Side-chain replacements in a nanobody against a DUF982 protein

The starting design was a 123-residue nanobody, modelled with all three of its binding loops against a largely helical surface of its target, a DUF982 domain-containing protein from the Rhizobium/Agrobacterium group. All structures and binding effects described here were computed, not measured in a laboratory.

Target sequence: MQTVGIVDWHRSEDFVPVVLVVSGDEEHRLVRSLSDVADALMVAWPTDDGEEYIAAVKACVDAIQGNIPAKVARAAFIRAAEEAGIPVIEVVH

Starting binder sequence: ELQLVESGGGLVQAGGSLTVSCAASGFTSDILIMGWSRQAPGKERELVAAINILGYTQYADTVKGRFTISRDNAKNTLYLQMNSLKPEDTAMYYCAASLTFRPHPGLEDFDYWGQGTQVTVSG

Backbone model:
Amino acid sequence: MQTVGIVDWHRSEDFVPVVLVVSGDEEHRLVRSLSDVADALMVAWPTDDGEEYIAAVKACVDAIQGNIPAKVARAAFIRAAEEAGIPVIEVVH
Amino acid sequence: ELQLVESGGGLVQAGGSLTVSCAASGFTSDILIMGWSRQAPGKERELVAAINILGYTQYADTVKGRFTISRDNAKNTLYLQMNSLKPEDTAMYYCAASLTFRPHPGLEDFDYWGQGTQVTVSG
């Protein structure tokens, strides 16, 4: 007997993790959620005046509010990291 | 044009509590940071508290633990709950807003200000 409703792949948005390389390659920061994105943008971000940085802040808020998919905020976050010169390693499954 | 209107000021006894509010209207872009500043007679304006659209807060050392800033994004209303009030808190309180973002804002980062609401702490 199959229980289809319990294993439902229409679940809430998943966030494919992103790894930031910080502190001159000596540290890695794992970003696994919109909450992690918000923390990264607020804590020790190297710049605070970039166009992509501000776009990532807005996208993060919009995604948290359910107005856009989390993957869109993730893409904006990656662009902000690239703008700031932070190396990004995408974790692929 | 963005307009900020404060309300809720008044006279209160030392040790008392008061909530001031700020209604934002006339904006076409997201308000990314809101804050409260205050100015007592003969003193320079100081940033008391700020809150950003991500919900992160910042407080002046002189008010930490006594004041709480909060924001209702749906109503675009800013609040400052002030507890354990002291005569030194007597000042004109100004609502401030920014359409740009700084994670640790100072007074210079706010582009819009209200007319202020007076808070007077007696005793």

Residues are numbered sequentially along each chain, not by an antibody scheme. In the binder's CDR1, Leu32 rested on target Lys58. In CDR2, Ile53 touched target Val57 and Val61, Leu54 sat among target Met42, Val57, Cys60 and Val61, and Tyr56 lay against target Met42 while hydrogen-bonding to Asp39. In CDR3, Phe101 met target Met42, Tyr53 and Val57. Binder Arg102 touched Asp48, in a target loop, and hydrogen-bonded to its backbone, while binder Pro103 lay against target Met42 and Asp48. Each round began from the best design so far, called the reference.

Round 1 changed isoleucine 53 to glutamate and tyrosine 56 to arginine, and predicted binding was far worse than for the reference. The old residues had covered target Val57, Val61 and Met42 and bonded to Asp39, but the variant could not be placed reliably. Bringing charges to a mostly nonpolar surface was a plausible cause, though the two effects could not be separated.

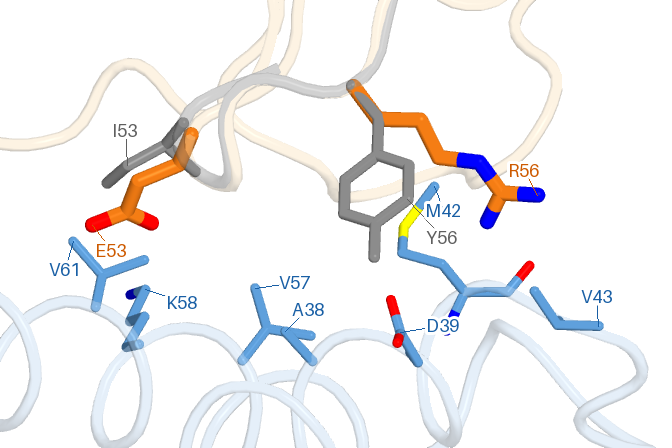
Isoleucine 53 to glutamate and tyrosine 56 to arginine, overlaid on the earlier pose, with old side chains gray, new ones orange and target residues, including Asp39, Met42, Val57 and Val61, blue. Only one of the repeated predictions is pictured each time, with dashes for its possible hydrogen bonds; a bond that most other predictions lack is treated as absent in the text.

Round 2 changed leucine 32 to phenylalanine, and the computed verdict was a gain. Leucine had reached only target Lys58, whereas the ring also lay against Ile54 and Val57. Nearby, binder Asp30 gained a salt bridge to target Lys58. The broader side chain probably helped by covering more of the helix's nonpolar face. This design became the reference.

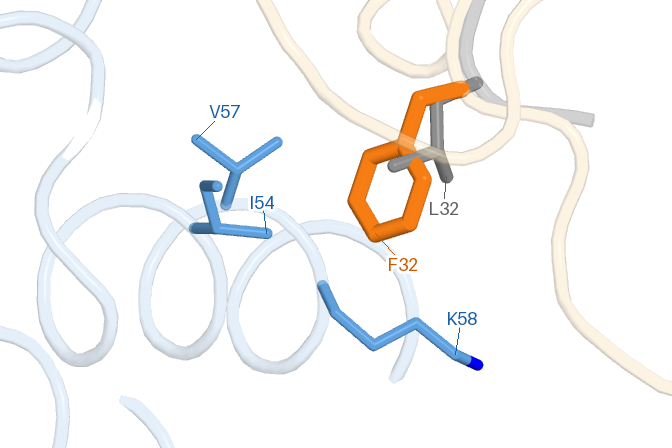
Leucine 32 to phenylalanine, beside target Ile54, Val57 and Lys58.

For round 3, aspartate 30 to glycine with tyrosine 56 to phenylalanine, predicted binding went down. Glycine gave up the contact and salt bridge with target Lys58. Phe56 stayed against target Met42 but had no hydroxyl to bond to Asp39. New contacts from binder Ile53 to target Val57 and from binder Arg102 to target Asp48 did not compensate. This round alone could not say which replacement mattered, and neither was kept.

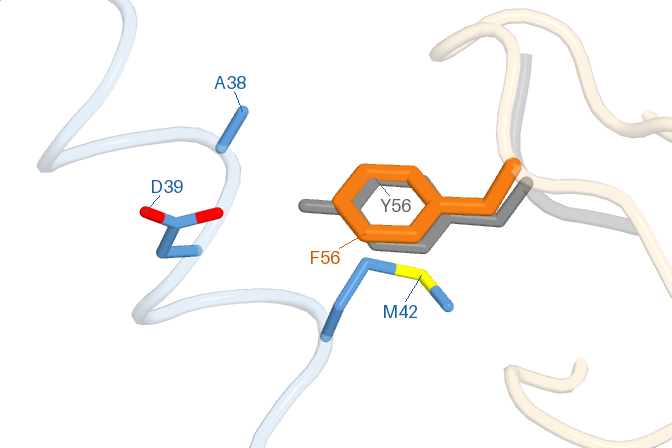
Tyrosine 56 to phenylalanine, beside target Ala38, Asp39 and Met42.

In round 4, changing isoleucine 53 to tyrosine and phenylalanine 101 to tyrosine greatly weakened modelled binding. In the reference, Ile53 touched target Val61, and Phe101 sat against target Met42, Tyr53 and Val57. No dependable pose emerged for the variant. Extra bulk or a poorly accommodated hydroxyl at either position might have been responsible.

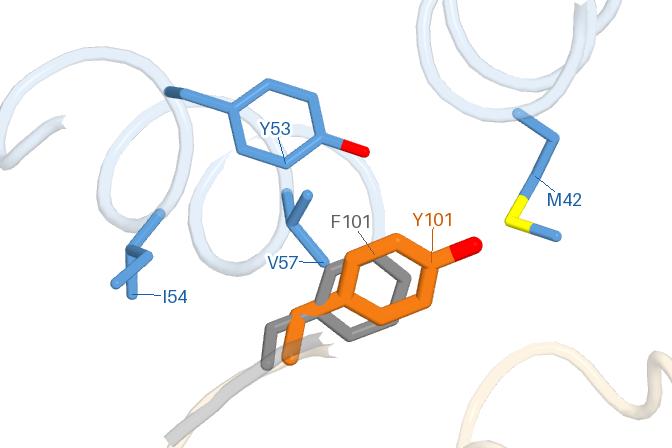
Phenylalanine 101 to tyrosine, overlaid on the earlier pose near target Met42, Tyr53, Ile54 and Val57.

Round 5, proline 103 to tyrosine, was a predicted loser by a wide margin. Proline had fitted against target Met42 and Asp48, and with tyrosine the binder's placement became uncertain. The long, rigid side chain may have fitted badly beside the target loop, but there were no reliable contacts to confirm that.

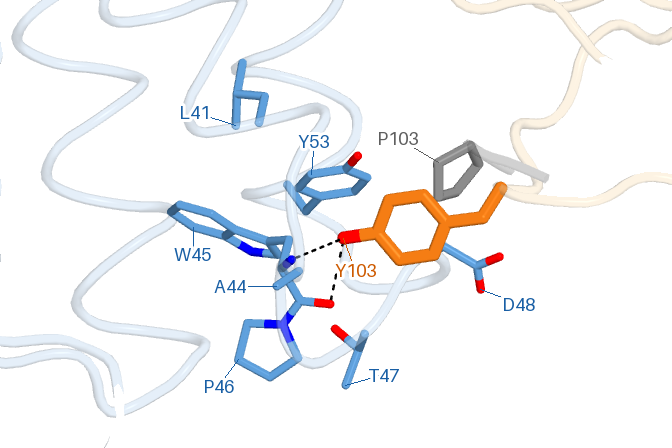
Proline 103 to tyrosine, near target Leu41, Trp45, Asp48 and Tyr53.

Under round 6's replacement, phenylalanine 32 to threonine, expected binding was much worse. The ring had spanned target Ile54, Val57 and Lys58, while threonine only grazed Lys58, and binder Asp30 lost its salt bridge. Binder Ile53, Leu54 and Arg102 picked up contacts with target Val57, Ala38 and Asp48, respectively, without rescuing the design. Threonine was probably too short and polar to cover this patch.

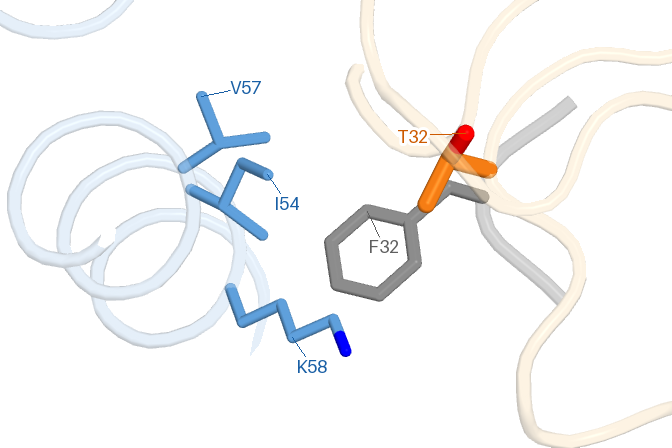
Phenylalanine 32 to threonine, beside target Ile54, Val57 and Lys58.

Round 7 changed aspartate 30 to glycine alone, and the prediction was worse than for the reference. The contact and salt bridge with target Lys58 disappeared again, although binder Pro103 gained a contact with target Tyr53. This suggested that the charge pair was useful, though glycine may also have loosened the loop. It also meant that the loss in round 3 need not have come from Phe56.

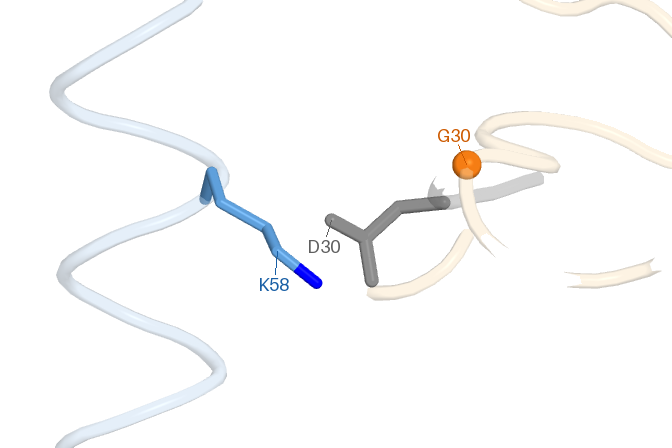
Aspartate 30 to glycine, beside target Lys58.

Round 8 changed phenylalanine 32 to arginine, and the computed verdict was a large loss. Arginine kept none of the ring's contacts with target Ile54, Val57 and Lys58, and the binder shifted. Its Asp30 lost the salt bridge, its Leu54 left target Met42 and Val57 and reached Ile64, and its Tyr56 settled against target Ala38 and Asp39. A positive charge probably suited neither the nonpolar patch nor the neighbouring lysine.

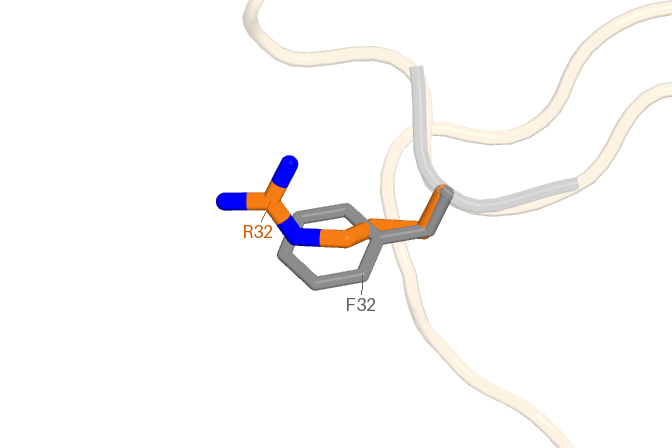
Phenylalanine 32 to arginine, with the old binder overlaid on the new pose.

For round 9, proline 103 to lysine, predicted binding went up. Lysine kept the contacts with target Met42 and Asp48 and added a hydrogen bond to the backbone of target Trp45. Its own backbone also bonded to Asp48. Proline lacks a backbone NH, so the replacement plausibly helped both by supplying one and by extending a flexible donor toward the target loop. The new reference carried Phe32 and Lys103.

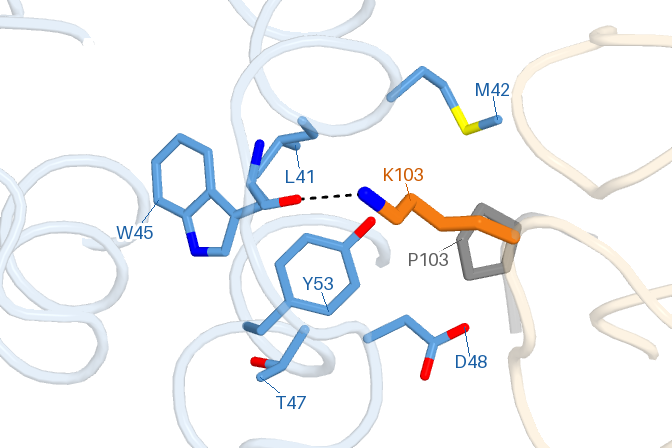
Proline 103 to lysine, near target Met42, Trp45 and Asp48.

In round 10, changing tyrosine 56 to glutamine sharply weakened modelled binding. In this reference, Tyr56 lay against target Ala38 and Met42 and hydrogen-bonded to both the side chain and backbone of Asp39. The variant had no trustworthy pose. Since glutamine can also form hydrogen bonds, the result hinted that the ring's shape and packing were important.

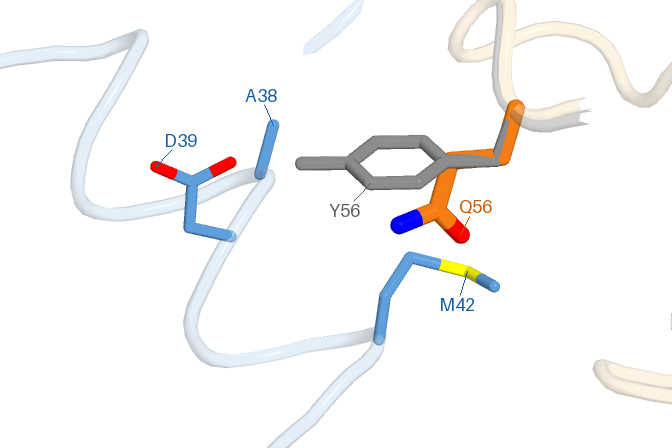
Tyrosine 56 to glutamine, overlaid on the earlier pose near target Ala38, Asp39 and Met42.

Round 11, tyrosine 56 to histidine with lysine 103 to tyrosine, was a heavy loser in the predictions. The old residues had engaged target Ala38, Asp39, Met42, Trp45 and Asp48, and the variant could not be positioned with confidence. Tyrosine at 103 had already fared badly alone, so little could be learned about histidine at 56.

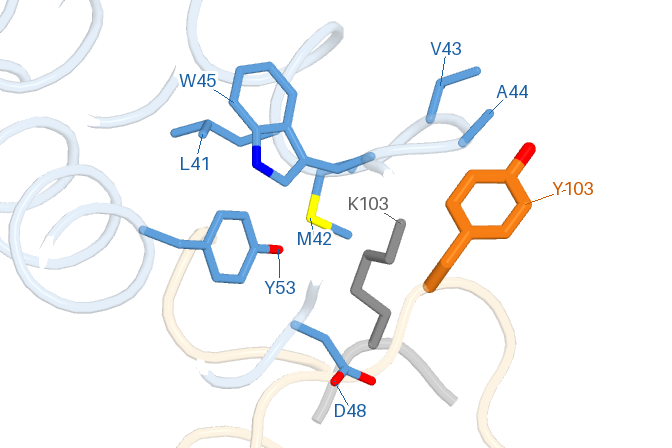
Lysine 103 to tyrosine, near target Met42, Trp45, Asp48 and Tyr53.

Under round 12's replacement, lysine 103 to arginine, expected binding was essentially unaffected. Arginine preserved lysine's interactions with target Met42, Trp45 and Asp48, and it additionally leaned on Trp45 and bonded to the backbone of Thr47. Either long, positive donor seemed to suit this loop. The extra contacts brought no evident advantage, and the reference kept lysine.

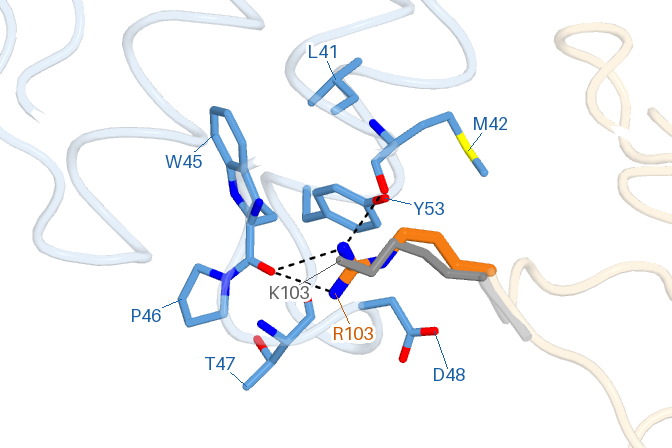
Lysine 103 to arginine, near target Met42, Trp45, Thr47 and Asp48.

Round 13 changed tyrosine 56 to tryptophan and lysine 103 to isoleucine, and predicted binding fell far below that of the reference. Tryptophan touched target Met42 and Val43 but lost Ala38 and the bonds to Asp39. Isoleucine retained the contacts with target Met42 and Asp48, including the bond from its own backbone, but its side chain could not bond to Trp45. Both positions lost interactions, so either could have contributed.

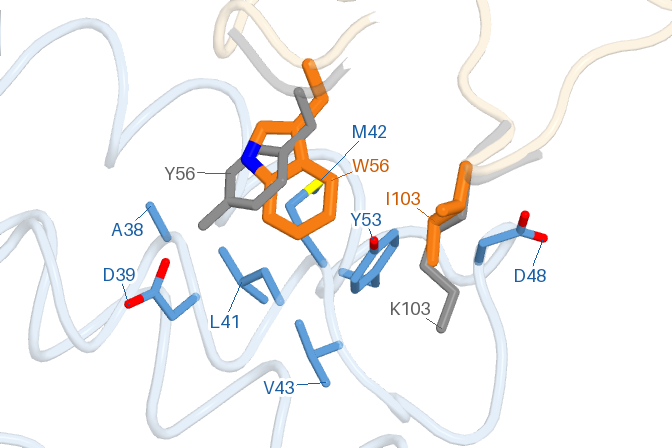
Tyrosine 56 to tryptophan and lysine 103 to isoleucine, near target Asp39, Met42, Val43 and Asp48.

Round 14 changed lysine 103 to proline and histidine 104 to glutamate, and the computed verdict was a steep loss. Proline still touched target Met42 and Asp48 but gave up the hydrogen bonds gained in round 9. His104 had only brushed target Asp48, and glutamate made no lasting contact. Undoing the earlier gain probably explained part of the loss, and repulsion between the two acids may have added to it.

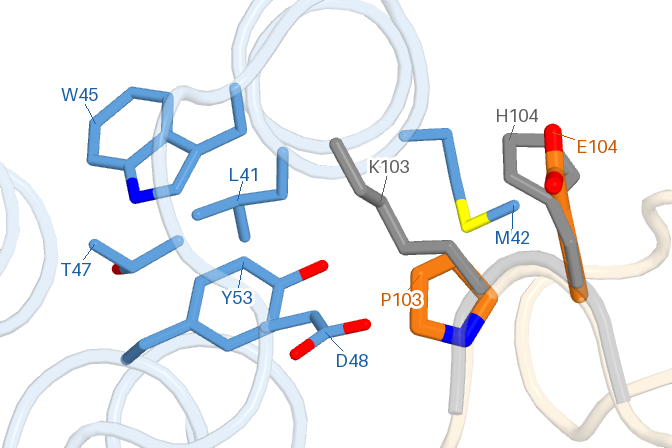
Lysine 103 to proline and histidine 104 to glutamate, near target Met42, Trp45 and Asp48.

For round 15, phenylalanine 32 to glutamate with tyrosine 56 to glutamate, predicted binding dropped a long way. One ring had covered target Ile54, Val57 and Lys58, and the other had engaged target Ala38, Asp39 and Met42. Without them, no reliable pose was found. Lost nonpolar packing and an acid placed near Asp39 were both plausible causes.

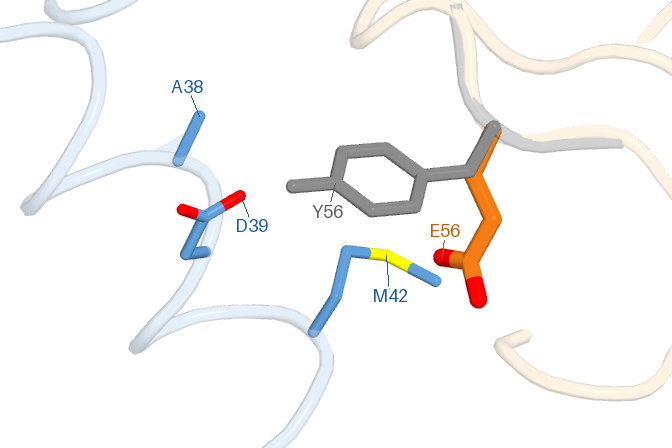
Tyrosine 56 to glutamate, overlaid on the earlier pose near target Ala38, Asp39 and Met42.

In round 16, changing leucine 54 to glutamine severely weakened modelled binding. Leucine had nestled among target Met42, Val57, Cys60 and Val61, whereas the variant's placement was uncertain. Glutamine is similar in size, so the likely problem was an amide giving up water in a site with few hydrogen-bonding partners.

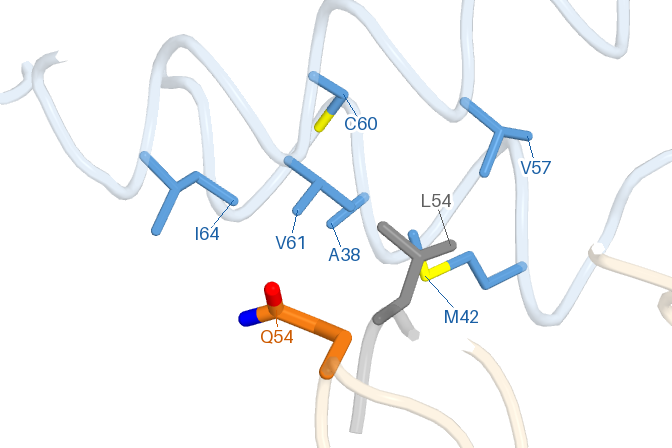
Leucine 54 to glutamine, near target Met42, Val57, Cys60 and Val61.

Round 17, leucine 54 to valine, was predicted to lose by a large margin. Valine kept the contact with target Met42 but no longer reached Val57, Cys60 or Val61. Together with round 16, this suggested that the site needed both a nonpolar side chain and leucine's reach.

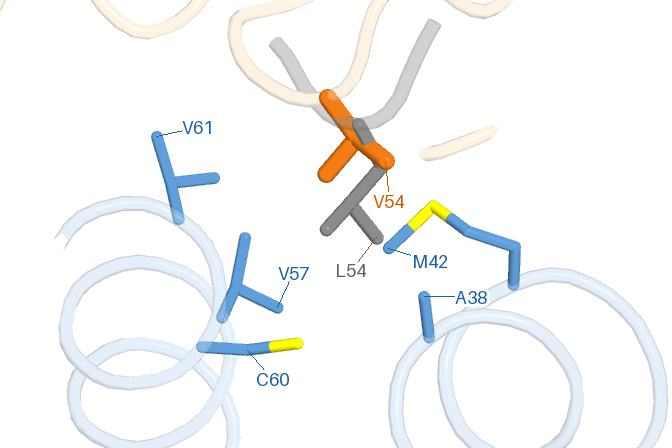
Leucine 54 to valine, near target Met42, Val57, Cys60 and Val61.

Under round 18's replacement, lysine 103 to phenylalanine, expected binding was worse. Phenylalanine kept the contacts with target Met42 and Asp48 and the backbone bond to Asp48, and it added contacts with Thr47 and Tyr53. Binder Phe101 also reached target Asp48. However, the bond to target Trp45 and the positive charge were gone, and these apparently mattered more than the added packing. The contacts did not explain why tyrosine had been more disruptive here.

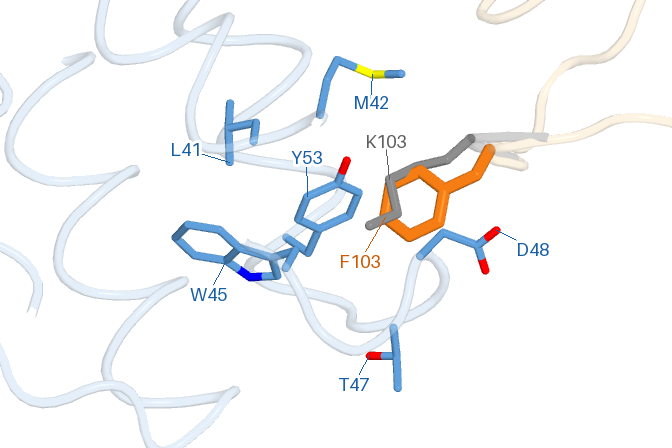
Lysine 103 to phenylalanine, near target Met42, Trp45, Thr47, Asp48 and Tyr53.

Round 19 changed isoleucine 33 to leucine and tyrosine 56 to phenylalanine, and predicted binding was better than for the reference. Neither residue at 33 made a steady target contact. Phe56 stayed against target Ala38 and Met42 and rested on Asp39 instead of bonding to it, so the hydroxyl appeared dispensable in this setting. The contacts did not explain the gain, and neither replacement was tested alone, so credit belonged to the pair. Both were carried forward.

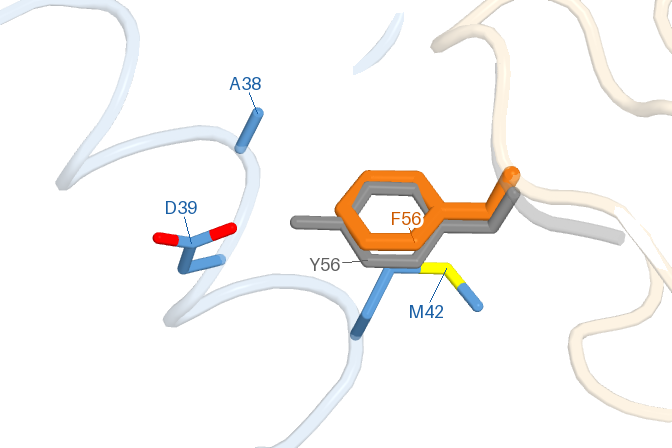
Tyrosine 56 to phenylalanine, beside target Ala38, Asp39 and Met42.

That design was the best overall, combining leucine 32 to phenylalanine, isoleucine 33 to leucine, tyrosine 56 to phenylalanine and proline 103 to lysine. It was predicted to bind far better than the start, and its interface was modelled with confidence.

Final binder sequence: ELQLVESGGGLVQAGGSLTVSCAASGFTSDIFLMGWSRQAPGKERELVAAINILGFTQYADTVKGRFTISRDNAKNTLYLQMNSLKPEDTAMYYCAASLTFRKHPGLEDFDYWGQGTQVTVSG

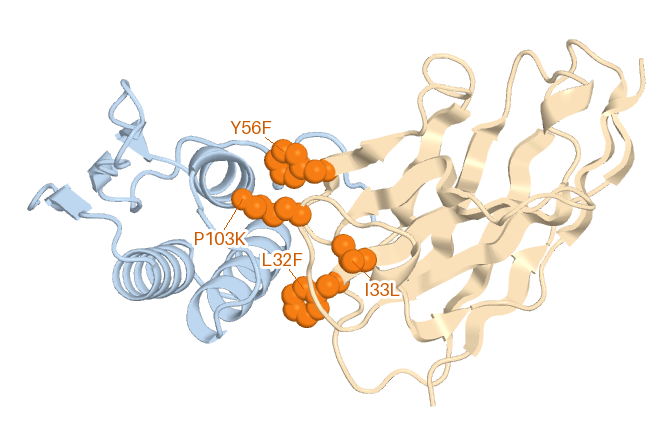
The whole final complex, with the target pale blue, the binder pale orange and side chains that differ from the start shown as orange spheres.

The predictions favored a binder that covered the target's helices with nonpolar side chains and placed complementary charges nearby. At binder position 32 they favored phenylalanine across target Ile54, Val57 and Lys58, with binder Asp30 pairing with that lysine. At 54 they favored leucine reaching target Met42, Val57, Cys60 and Val61. At 56 they favored a six-membered aromatic ring over target Ala38 and Met42, either tyrosine or, in the best design, phenylalanine accompanied by binder Leu33. Binder Ile53 and Phe101 completed the nonpolar surface, although neither was varied alone. Beside the target loop, the preference was for lysine or arginine at 103, bonding to target Trp45 and Asp48. Binder Arg102, never varied, formed a salt bridge with Asp48 in the final model.

The predictions argued against glycine at 30, a small polar or charged residue at 32, a shorter or polar one at 54, glutamine at 56, and proline or an aromatic ring at 103. Additional contacts were no guarantee of a predicted gain, and the favored side chains matched their patch of the target in both reach and chemistry.